# Shaping a minibinder for ribosomal protein bL25

Target, the bacterial large ribosomal subunit protein bL25: MTPTDISLSLVSRAETGKENAKKLRREGKIPGVFYAHGEKSVPIVVEDRELAKVIAQVGGLIDVQIDGKKKRKAIIKDVQSDPITNKFFHVDIMGVHLKEKVTVTVPLHVVGDPVGVKDQGGILHQYSHEIDVSCLPLDIPDHVEVDVSELNIGDSITIGDIKIENVTIVGEEEQPLATILAPTVSKEPVEEEEGEEEAVEGEAEADGEEKTEE

Starting binder, 71 residues: SSYRYEEITDEMLDEQMEFINKLRKKVLERLERGEEGVSDEEYNRYMEEFRERFGSYYLFNLLYRKMRYLR

Co-folded model of the target and the binder:
């Protein structure tokens, strides 16, 4: 699957600063910066809706045109947004060369129903929902999946457990990504909390102590 | 279905944004009640639901990942 011909039009800007940025955002425009290795960064502006459409279509490599000039290969390196309103504040766009590796952050997706959770009462704990990868721009994955189906309580998935063709995961091989934690203080199934309800109910539940084979 | 090779319409973008905003509102309401916002299991499920409906999760990942940091 090759991302091609998806293009984002940028306009260079001379004015920067907080008040100018607010004015741009009121006009449906997002301030940002374009940079590439060995080049001076260029303050830019992009239309809000165009940026959103490009992000919705592509998670990796795009073409950009600054001021209508020749297209350049780039990635959207970061987008700053308000988590309360989902408004975009700023975008970082990095020019890239197809034969040079880049480091990018991609989603980390955990799949499977772990044995430690469904059969043993454990709790899935995920240390991060994203992960850094190093690869050529055309090899940037949409996400990284890790299958936790075989994990028992006390087992973990680490960076060293992930193998993706043409992609290197950034970090220590022993760094955990997800683990199955033991339930705290409880020796009973979660659904039988005595502090909950019940019950005596009461007696019925009291009968539980006596009659039920537990 | 995938949107990788086709132009996304304004309506398709608005549908993705509406989905994300409904989840965001739900999380914010939980936090106002003093509950936890989103568990790891819920986050992964929402991401998959978005992908199944829209064919990608790029916009979801960008906008919704920051909800994990709200307390």
């Amino acid at each position: 699957m090759t991302p091609t011909d998806i293009s984002l039009s940028l306009v260079s800007r001379a004015e920067t600063g907080k008040e100018n940025a607010k004015k741009l955002r009121r006009e449906g425009k997002i301030p940002g910066v374009f940079y590439a290795h060995g080049e001076k960064s260029v303050p830019i502006v992009v239309e809000d809706r165009e940026l959103a459409k490009v992000i919705a279509q592509v998670g990796g490599l795009i073409d950009v045109q600054i001021d209508g000039k020749k297209k350049r290969k780039a990635i959207i390196k970061d987008v700053q947004s308000d988590p309360i309103t989902n408004k975009f504040f700023h975008v970082d766009i990095m020019g890239v060369h197809l034969k040079e590796k880049v480091t990018v952050t991609v989603p980390l997706h955990v799949v499977g129903d772990p044995v430690g959770v469904k059969d043993q009462g454990g709790i899935l704990h995920q240390y991060s929902h994203e992960i850094d990868v190093s690869c050529l721009p055309l090899d940037i994955p949409d996400h990284v999946e890790v299958d936790v189906s075989e994990l028992n309580i006390g087992d973990s998935i680490t960076i060293g457990d992930i193998k993706i063709e043409n992609v290197t995961i950034v970090g220590e091989e022993e760094q955990p990504l997800a683990t199955i934690l033991a339930p705290t203080v409880s020796k009973e199934p979660v659904e039988e909390e005595e502090g909950e309800e019940e019950a005596v109910e009461g007696e019925a539940e009291a009968d539980g102590e006596e009659k039920t084979e537990e | 279905s995938s949107y990788r090779y086709e132009e996304i319409t304004d309506e398709m973008l608005d549908e993705q944004m509406e989905f994300i905003n409904k989840l965001r509102k739900k999380v914010l309401e939980r936090l106002e009640r003093g509950e936890e916002g989103v568990s790891d299991e819920e986050y992964n499920r929402y991401m998959e639901e978005f992908r199944e409906r829209f064919g990608s999760y790029y916009l979801f990942n960008l906008l919704y990942r920051k909800m994990r940091y709200l307390r």

The binder's first helix meets target Arg49, Ala52, Lys53 and the loop around Ile84. Its second runs past target His109, Gln126 and His129, and its third covers target Ile55, Val79 and Phe88. Residues not identified as the target's belong to the binder.

All structures and binding effects here are computed, and none has been tested experimentally.

## Helix 1 and other outlying contacts

What does p.Tyr5Glu + p.Leu28Arg do to the interaction with the target? Nothing notable is predicted. Tyr5, in the opening loop, rests against target Met1, and Leu28 in helix 1 against target Ile84. Their charged replacements only graze those partners, which suggests that neither contact carries much weight.

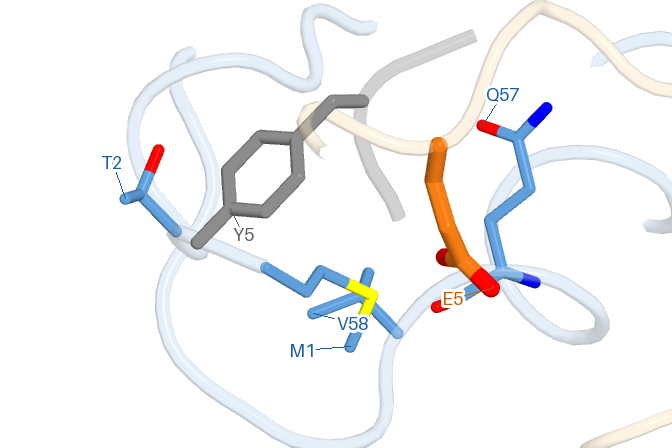
The p.Tyr5Glu swap near target Met1, Gln57 and Val58, with the old side chain gray, the new one orange and target residues blue. These views use one predicted model apiece and draw its polar contacts as dashes; the text counts only contacts that most of the models share.

Which binds more strongly, p.Leu28Arg + p.Tyr58His or the starting design? They look equivalent in the model. Tyr58 in helix 3 touches target Ile55, Gln57, Val58 and Gly59 and hydrogen-bonds to target Asp142. The smaller histidine keeps only target Val58 and Gly59, so tyrosine's extra reach seems dispensable. Arg28 again just brushes target Ile84.

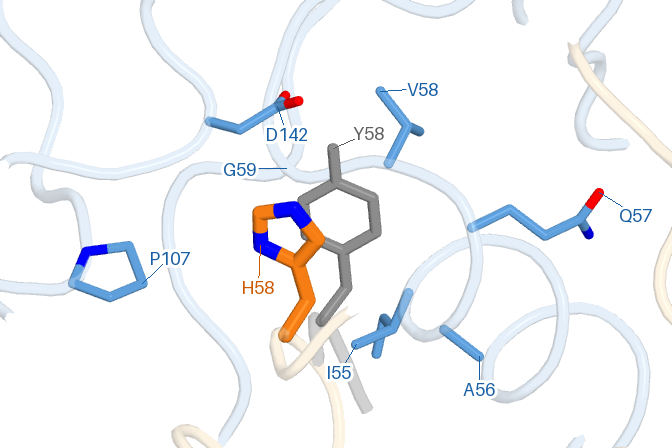
The p.Tyr58His swap beside target Ile55, Val58, Gly59 and Asp142.

Is the binder improved by p.Leu13Asp + p.Arg24Phe? It appears not; predicted binding is far worse. In helix 1, Leu13 lies against target Arg49 and Ala52, and Arg24 hydrogen-bonds to the backbone of target Ile84. Aspartate brings charge to a nonpolar contact, and phenylalanine cannot donate that bond. Either could hurt, but the variant has no reliable pose to inspect.

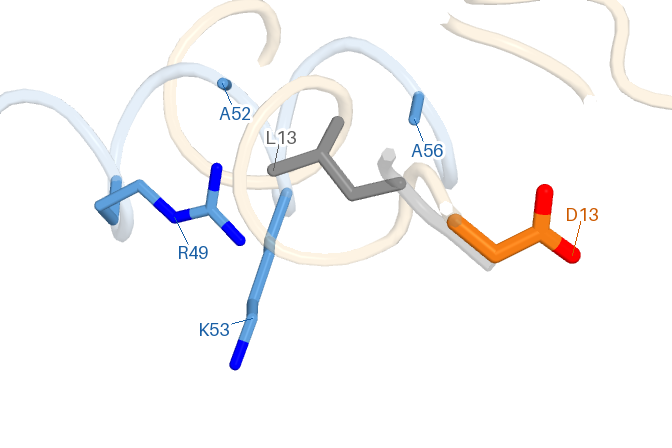
The p.Leu13Asp swap, laid onto the earlier design's pose, near target Arg49, Ala52 and Lys53.

True or false: p.Leu13Trp + p.Asp40His strengthens binding? False; it is expected to be much weaker. Tryptophan may crowd the leucine's site, while histidine removes the carboxylate from Asp40, a helix 2 residue that hydrogen-bonds to target His129 and the backbone of target Gln126. The modeled placement is again too uncertain to reveal new contacts.

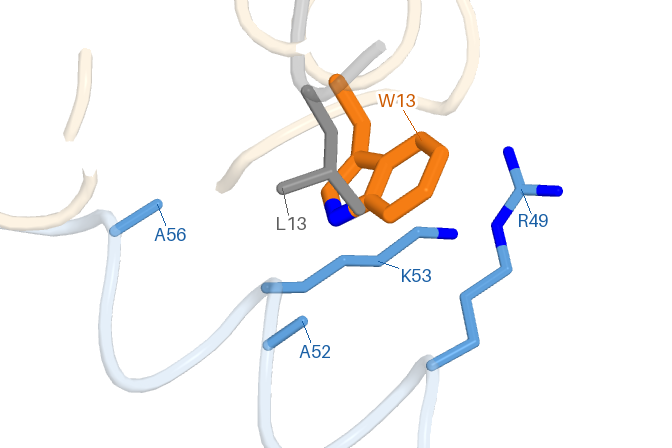
The p.Leu13Trp swap near target Arg49, Ala52, Lys53 and Ala56.

## Around the turn between helices 2 and 3

Would p.Met47Gln + p.Tyr57Phe be a step backward? No, the prediction is more like standing still. In helix 2, Gln47 hydrogen-bonds to target His109, which methionine simply touches. In the loop, Phe57 loses the hydroxyl bond to target His143, but stays against target Pro107 and His143 and reaches His109. These changes may be minor or may offset each other.

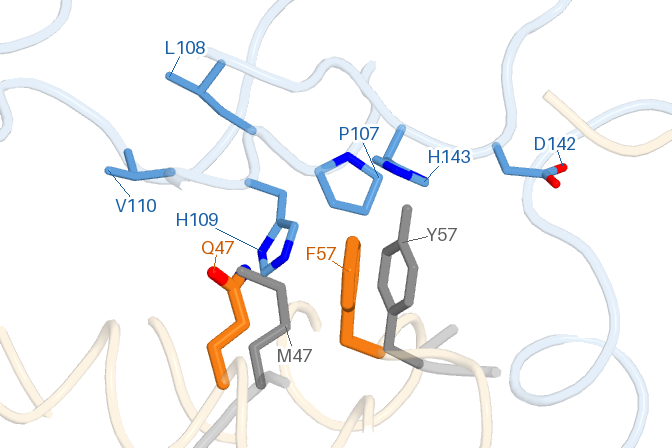
The p.Tyr57Phe and p.Met47Gln swaps near target Pro107, His109 and His143.

What does p.Lys26Arg + p.Tyr58Arg do to the interaction? It is predicted to tighten it, and this variant becomes the best design so far. Arg58 trades tyrosine's hydrogen bond for a salt bridge with target Asp142, a natural partner for a positive side chain. Position 26 in helix 1 has no steady target contact either way. Arg58 is thus the likelier contributor, though the swaps are not separated.

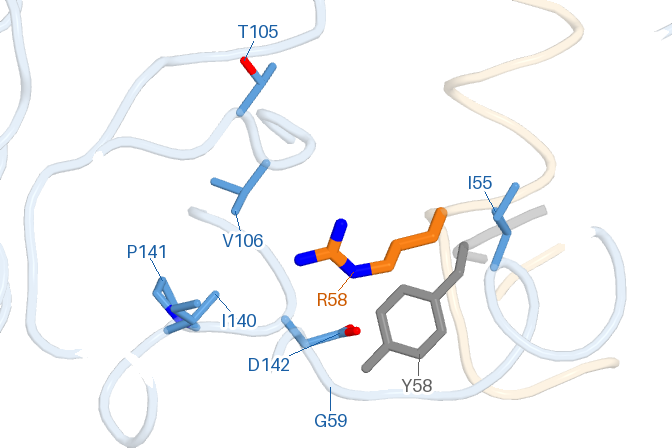
The p.Tyr58Arg swap near target Ile55, Pro141 and Asp142.

Which binds more strongly, p.Arg51Tyr + p.Tyr57Val or the best design so far? The variant appears stronger in the model, and both swaps carry forward. Position 51 in helix 2 gives up a salt bridge with target Glu145 and lays a ring against target His143. Val57 loses tyrosine's contacts with target His109 but keeps Pro107 and His143. Its backbone now hydrogen-bonds to target Asp142, as does Ser56, so a smaller side chain may let the loop settle closer.

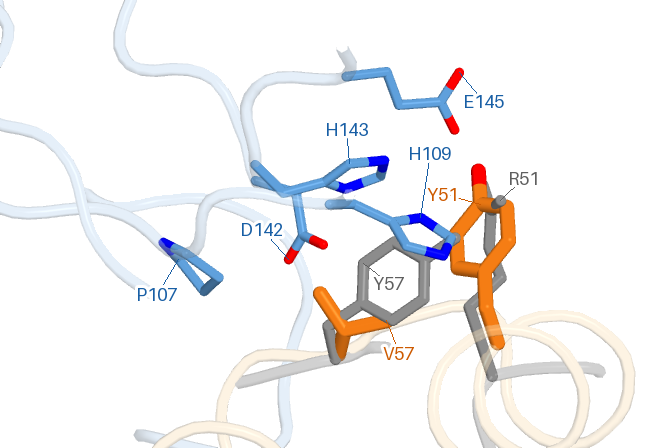
The p.Tyr57Val and p.Arg51Tyr swaps near target Asp142, His143 and Glu145.

## Charged contacts and the patch at target Ala52

Is the binder improved by p.Asp14Tyr + p.Asp40Asn? It appears not; computed binding worsens sharply. Asp14 in helix 1 forms a salt bridge with target Arg49, whereas tyrosine finds no lasting partner. Asn40 bonds to target His129 but loses aspartate's hold on target Gln126, and neighboring Glu41 lets go of target Leu124. Losing either acid could explain the drop.

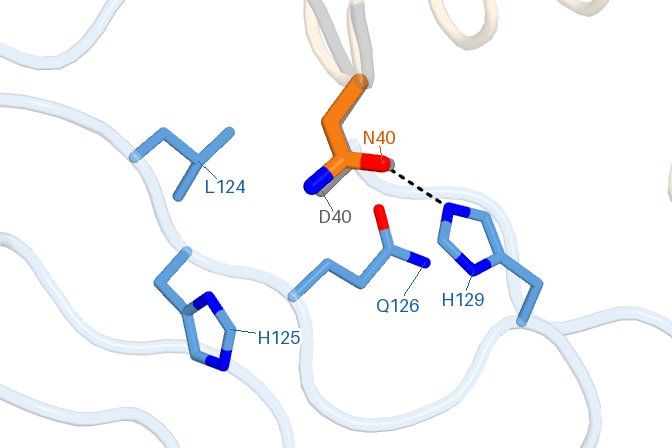
The p.Asp40Asn swap near target Leu124, Gln126 and His129.

True or false: p.Arg58Asn + p.Tyr69Leu strengthens binding? False; predicted binding is essentially unchanged. Asn58 gives up the salt bridge with target Asp142 and hydrogen-bonds to the backbone of target Ile55 and Val58, perhaps compensating. Near the end of helix 3, Leu69 loses tyrosine's bond to target His129 without evident cost.

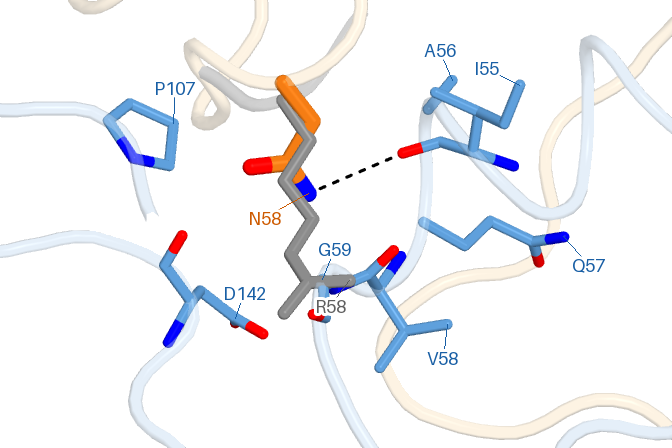
The p.Arg58Asn swap near target Ile55, Val58 and Asp142.

Would p.Leu13Phe + p.Glu48Ile be a step backward? Yes, a large one by prediction. Phe13 touches the same target residues as leucine, Arg49, Ala52 and Lys53. Ile48 in helix 2 leans on target His109, which glutamate hardly reaches. Arg4 loses target Val58 and Asn61 its bond to the backbone of target His129, but the contacts do not readily explain so large a fall.

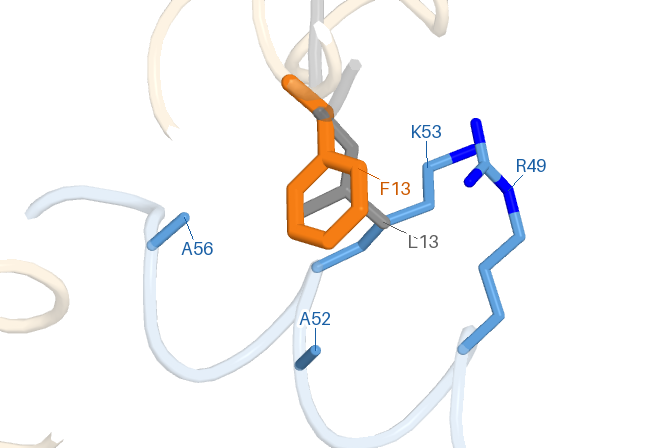
The p.Leu13Phe swap near target Arg49, Ala52 and Lys53.

What does p.Leu13Val + p.Asp40Ser do to the interaction? It is expected to loosen it. The shorter valine keeps only target Lys53, losing Arg49 and Ala52, and the binder's pose shifts. Ser40 preserves the backbone bond to target Gln126 and adds one to target His129. Poorer packing at position 13 is a plausible cause, although the missing charge at 40 may also matter.

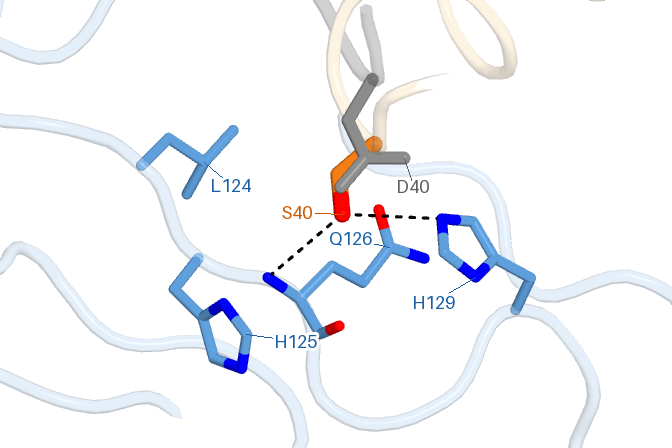
The p.Asp40Ser swap near target Gln126 and His129.

## Helix 3 and the flanking contacts

Which binds more strongly, p.Glu41Ile + p.Leu62Met or the best design so far? Neither; they are computed to be about equal. Ile41 in helix 2 exchanges a bond to the backbone of target Leu124 for nonpolar contact with target Pro114 and Leu124. In helix 3, Met62 keeps leucine's contacts with target Ile55 and Val79, loses Phe88, and gains a bond from its backbone to target Ser81. This greasy patch seems to accept either side chain.

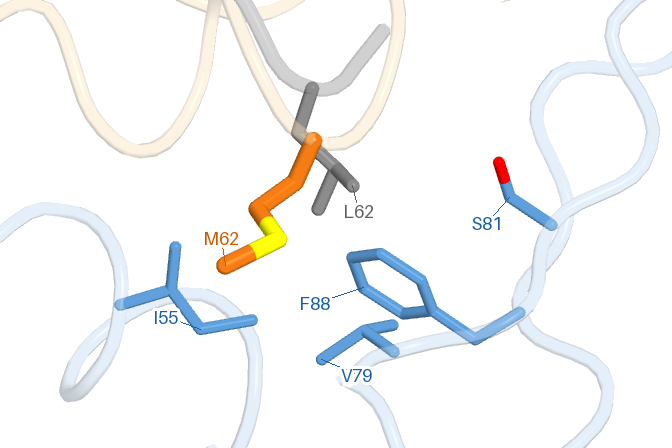
The p.Leu62Met swap among target Ile55, Val79, Ser81 and Phe88.

Is the binder improved by p.Asn21Asp + p.Arg58Asn? It appears not; the prediction hardly moves. Asp21 in helix 1 loses asparagine's hydrogen bond to target Asn86. Asn58 again replaces the salt bridge with a bond to the backbone of target Ile55, further suggesting that a positive charge is optional here.

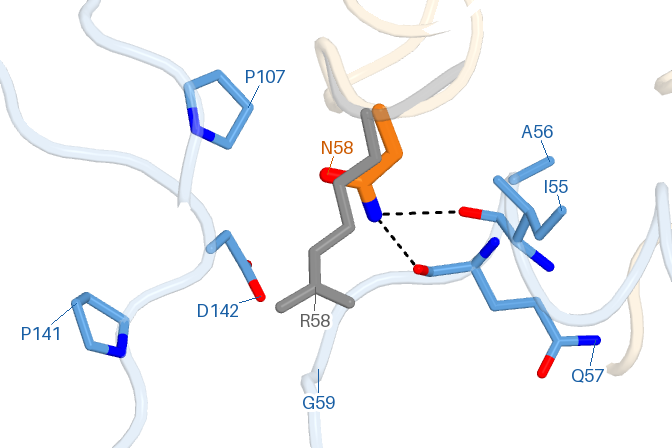
The p.Arg58Asn swap beside target Ile55, Pro141 and Asp142.

True or false: p.Ile8Leu + p.Ile20Met strengthens binding? False; modeled binding gets weaker. Leu8 in the opening loop keeps isoleucine's partners, target Lys53 and Gln57, and position 20 in helix 1 only skims target Asn86 either way. Elsewhere, Leu59 loses target Ala56 and Arg58 its salt bridge. Since the Asn58 variants manage without that bridge, the cause remains unclear.

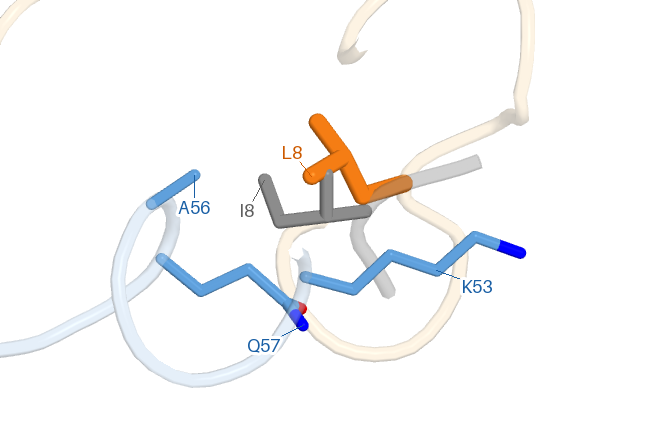
The p.Ile8Leu swap near target Lys53, Ala56 and Gln57.

Would p.Leu13Gln + p.Arg24Phe be a step backward? Yes, binding is predicted to be far worse. Polar Gln13 retains only target Ala52 of leucine's partners. Phe24 sits against target Pro83 and Asn86 but forfeits arginine's bond to the backbone of target Ile84. Both losses are plausible causes.

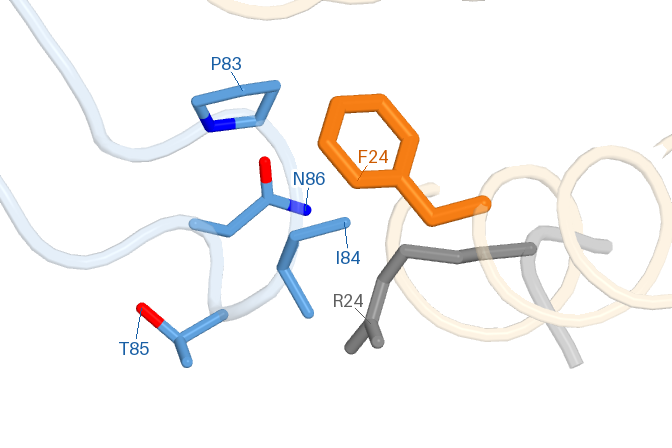
The p.Arg24Phe swap beside target Pro83, Ile84 and Asn86.

What does p.Lys66Pro + p.Arg68Leu do to the interaction? It tightens it in the model, and both swaps are kept. Late in helix 3, Pro66 and Leu68 touch the same target residues as their predecessors, Pro83 and His129 respectively. Elsewhere, Arg24 gains a bond to the backbone of target Pro83, and Asn44 gains bonds to target His109 and Val110. Proline usually disrupts helices, so it may reshape this end and improve the overall seating, though neither swap is tested alone.

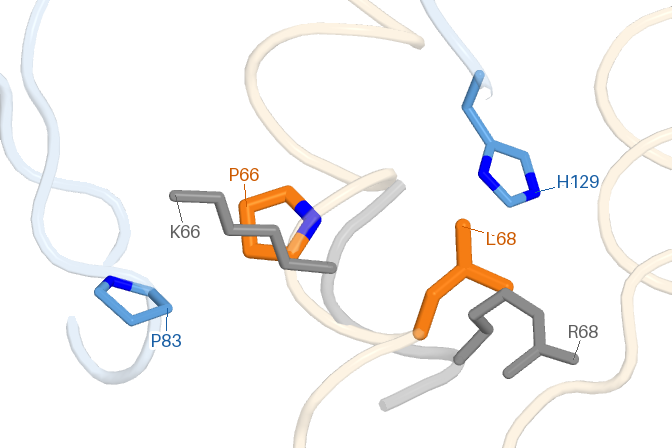
The p.Lys66Pro and p.Arg68Leu swaps beside target Pro83 and His129.

## The whole interface

The best design overall carries p.Lys26Arg + p.Arg51Tyr + p.Tyr57Val + p.Tyr58Arg + p.Lys66Pro + p.Arg68Leu. It is predicted to bind far better than the start, with a confidently modeled interface.

Its sequence: SSYRYEEITDEMLDEQMEFINKLRKRVLERLERGEEGVSDEEYNRYMEEFYERFGSVRLFNLLYRPMLYLR

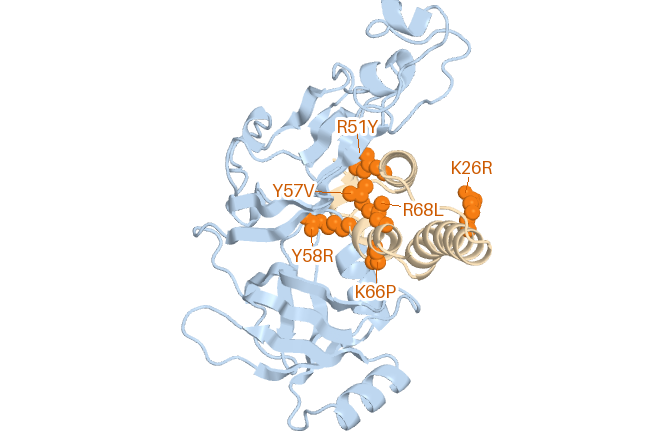
The final complex, with the target pale blue, the binder pale orange and side chains that differ from the start as orange spheres.

Because swaps come in pairs, each position's preference is an inference. Along helix 1, the predictions favor leucine at 13 against target Ala52 and Lys53, flanked by Asp10 and Asp14 pairing with the nearby positive charges. They also favor Arg24 and Asp40, which hydrogen-bond to the target backbone at Ile84 and Gln126 respectively.

Around target Asp142 and His143, they favor tyrosine at 51, a compact valine at 57, and arginine or asparagine at 58. Leucine or methionine at 62 suits the nonpolar patch at target Ile55 and Val79, and Pro66 with Leu68 suits the end of helix 3.

The predictions argue against larger, smaller or polar replacements for Leu13, since every variant carrying one fares worse. They likewise discourage removing the acids at 14 and 40, putting phenylalanine at 24, or combining leucine at 8 with methionine at 20.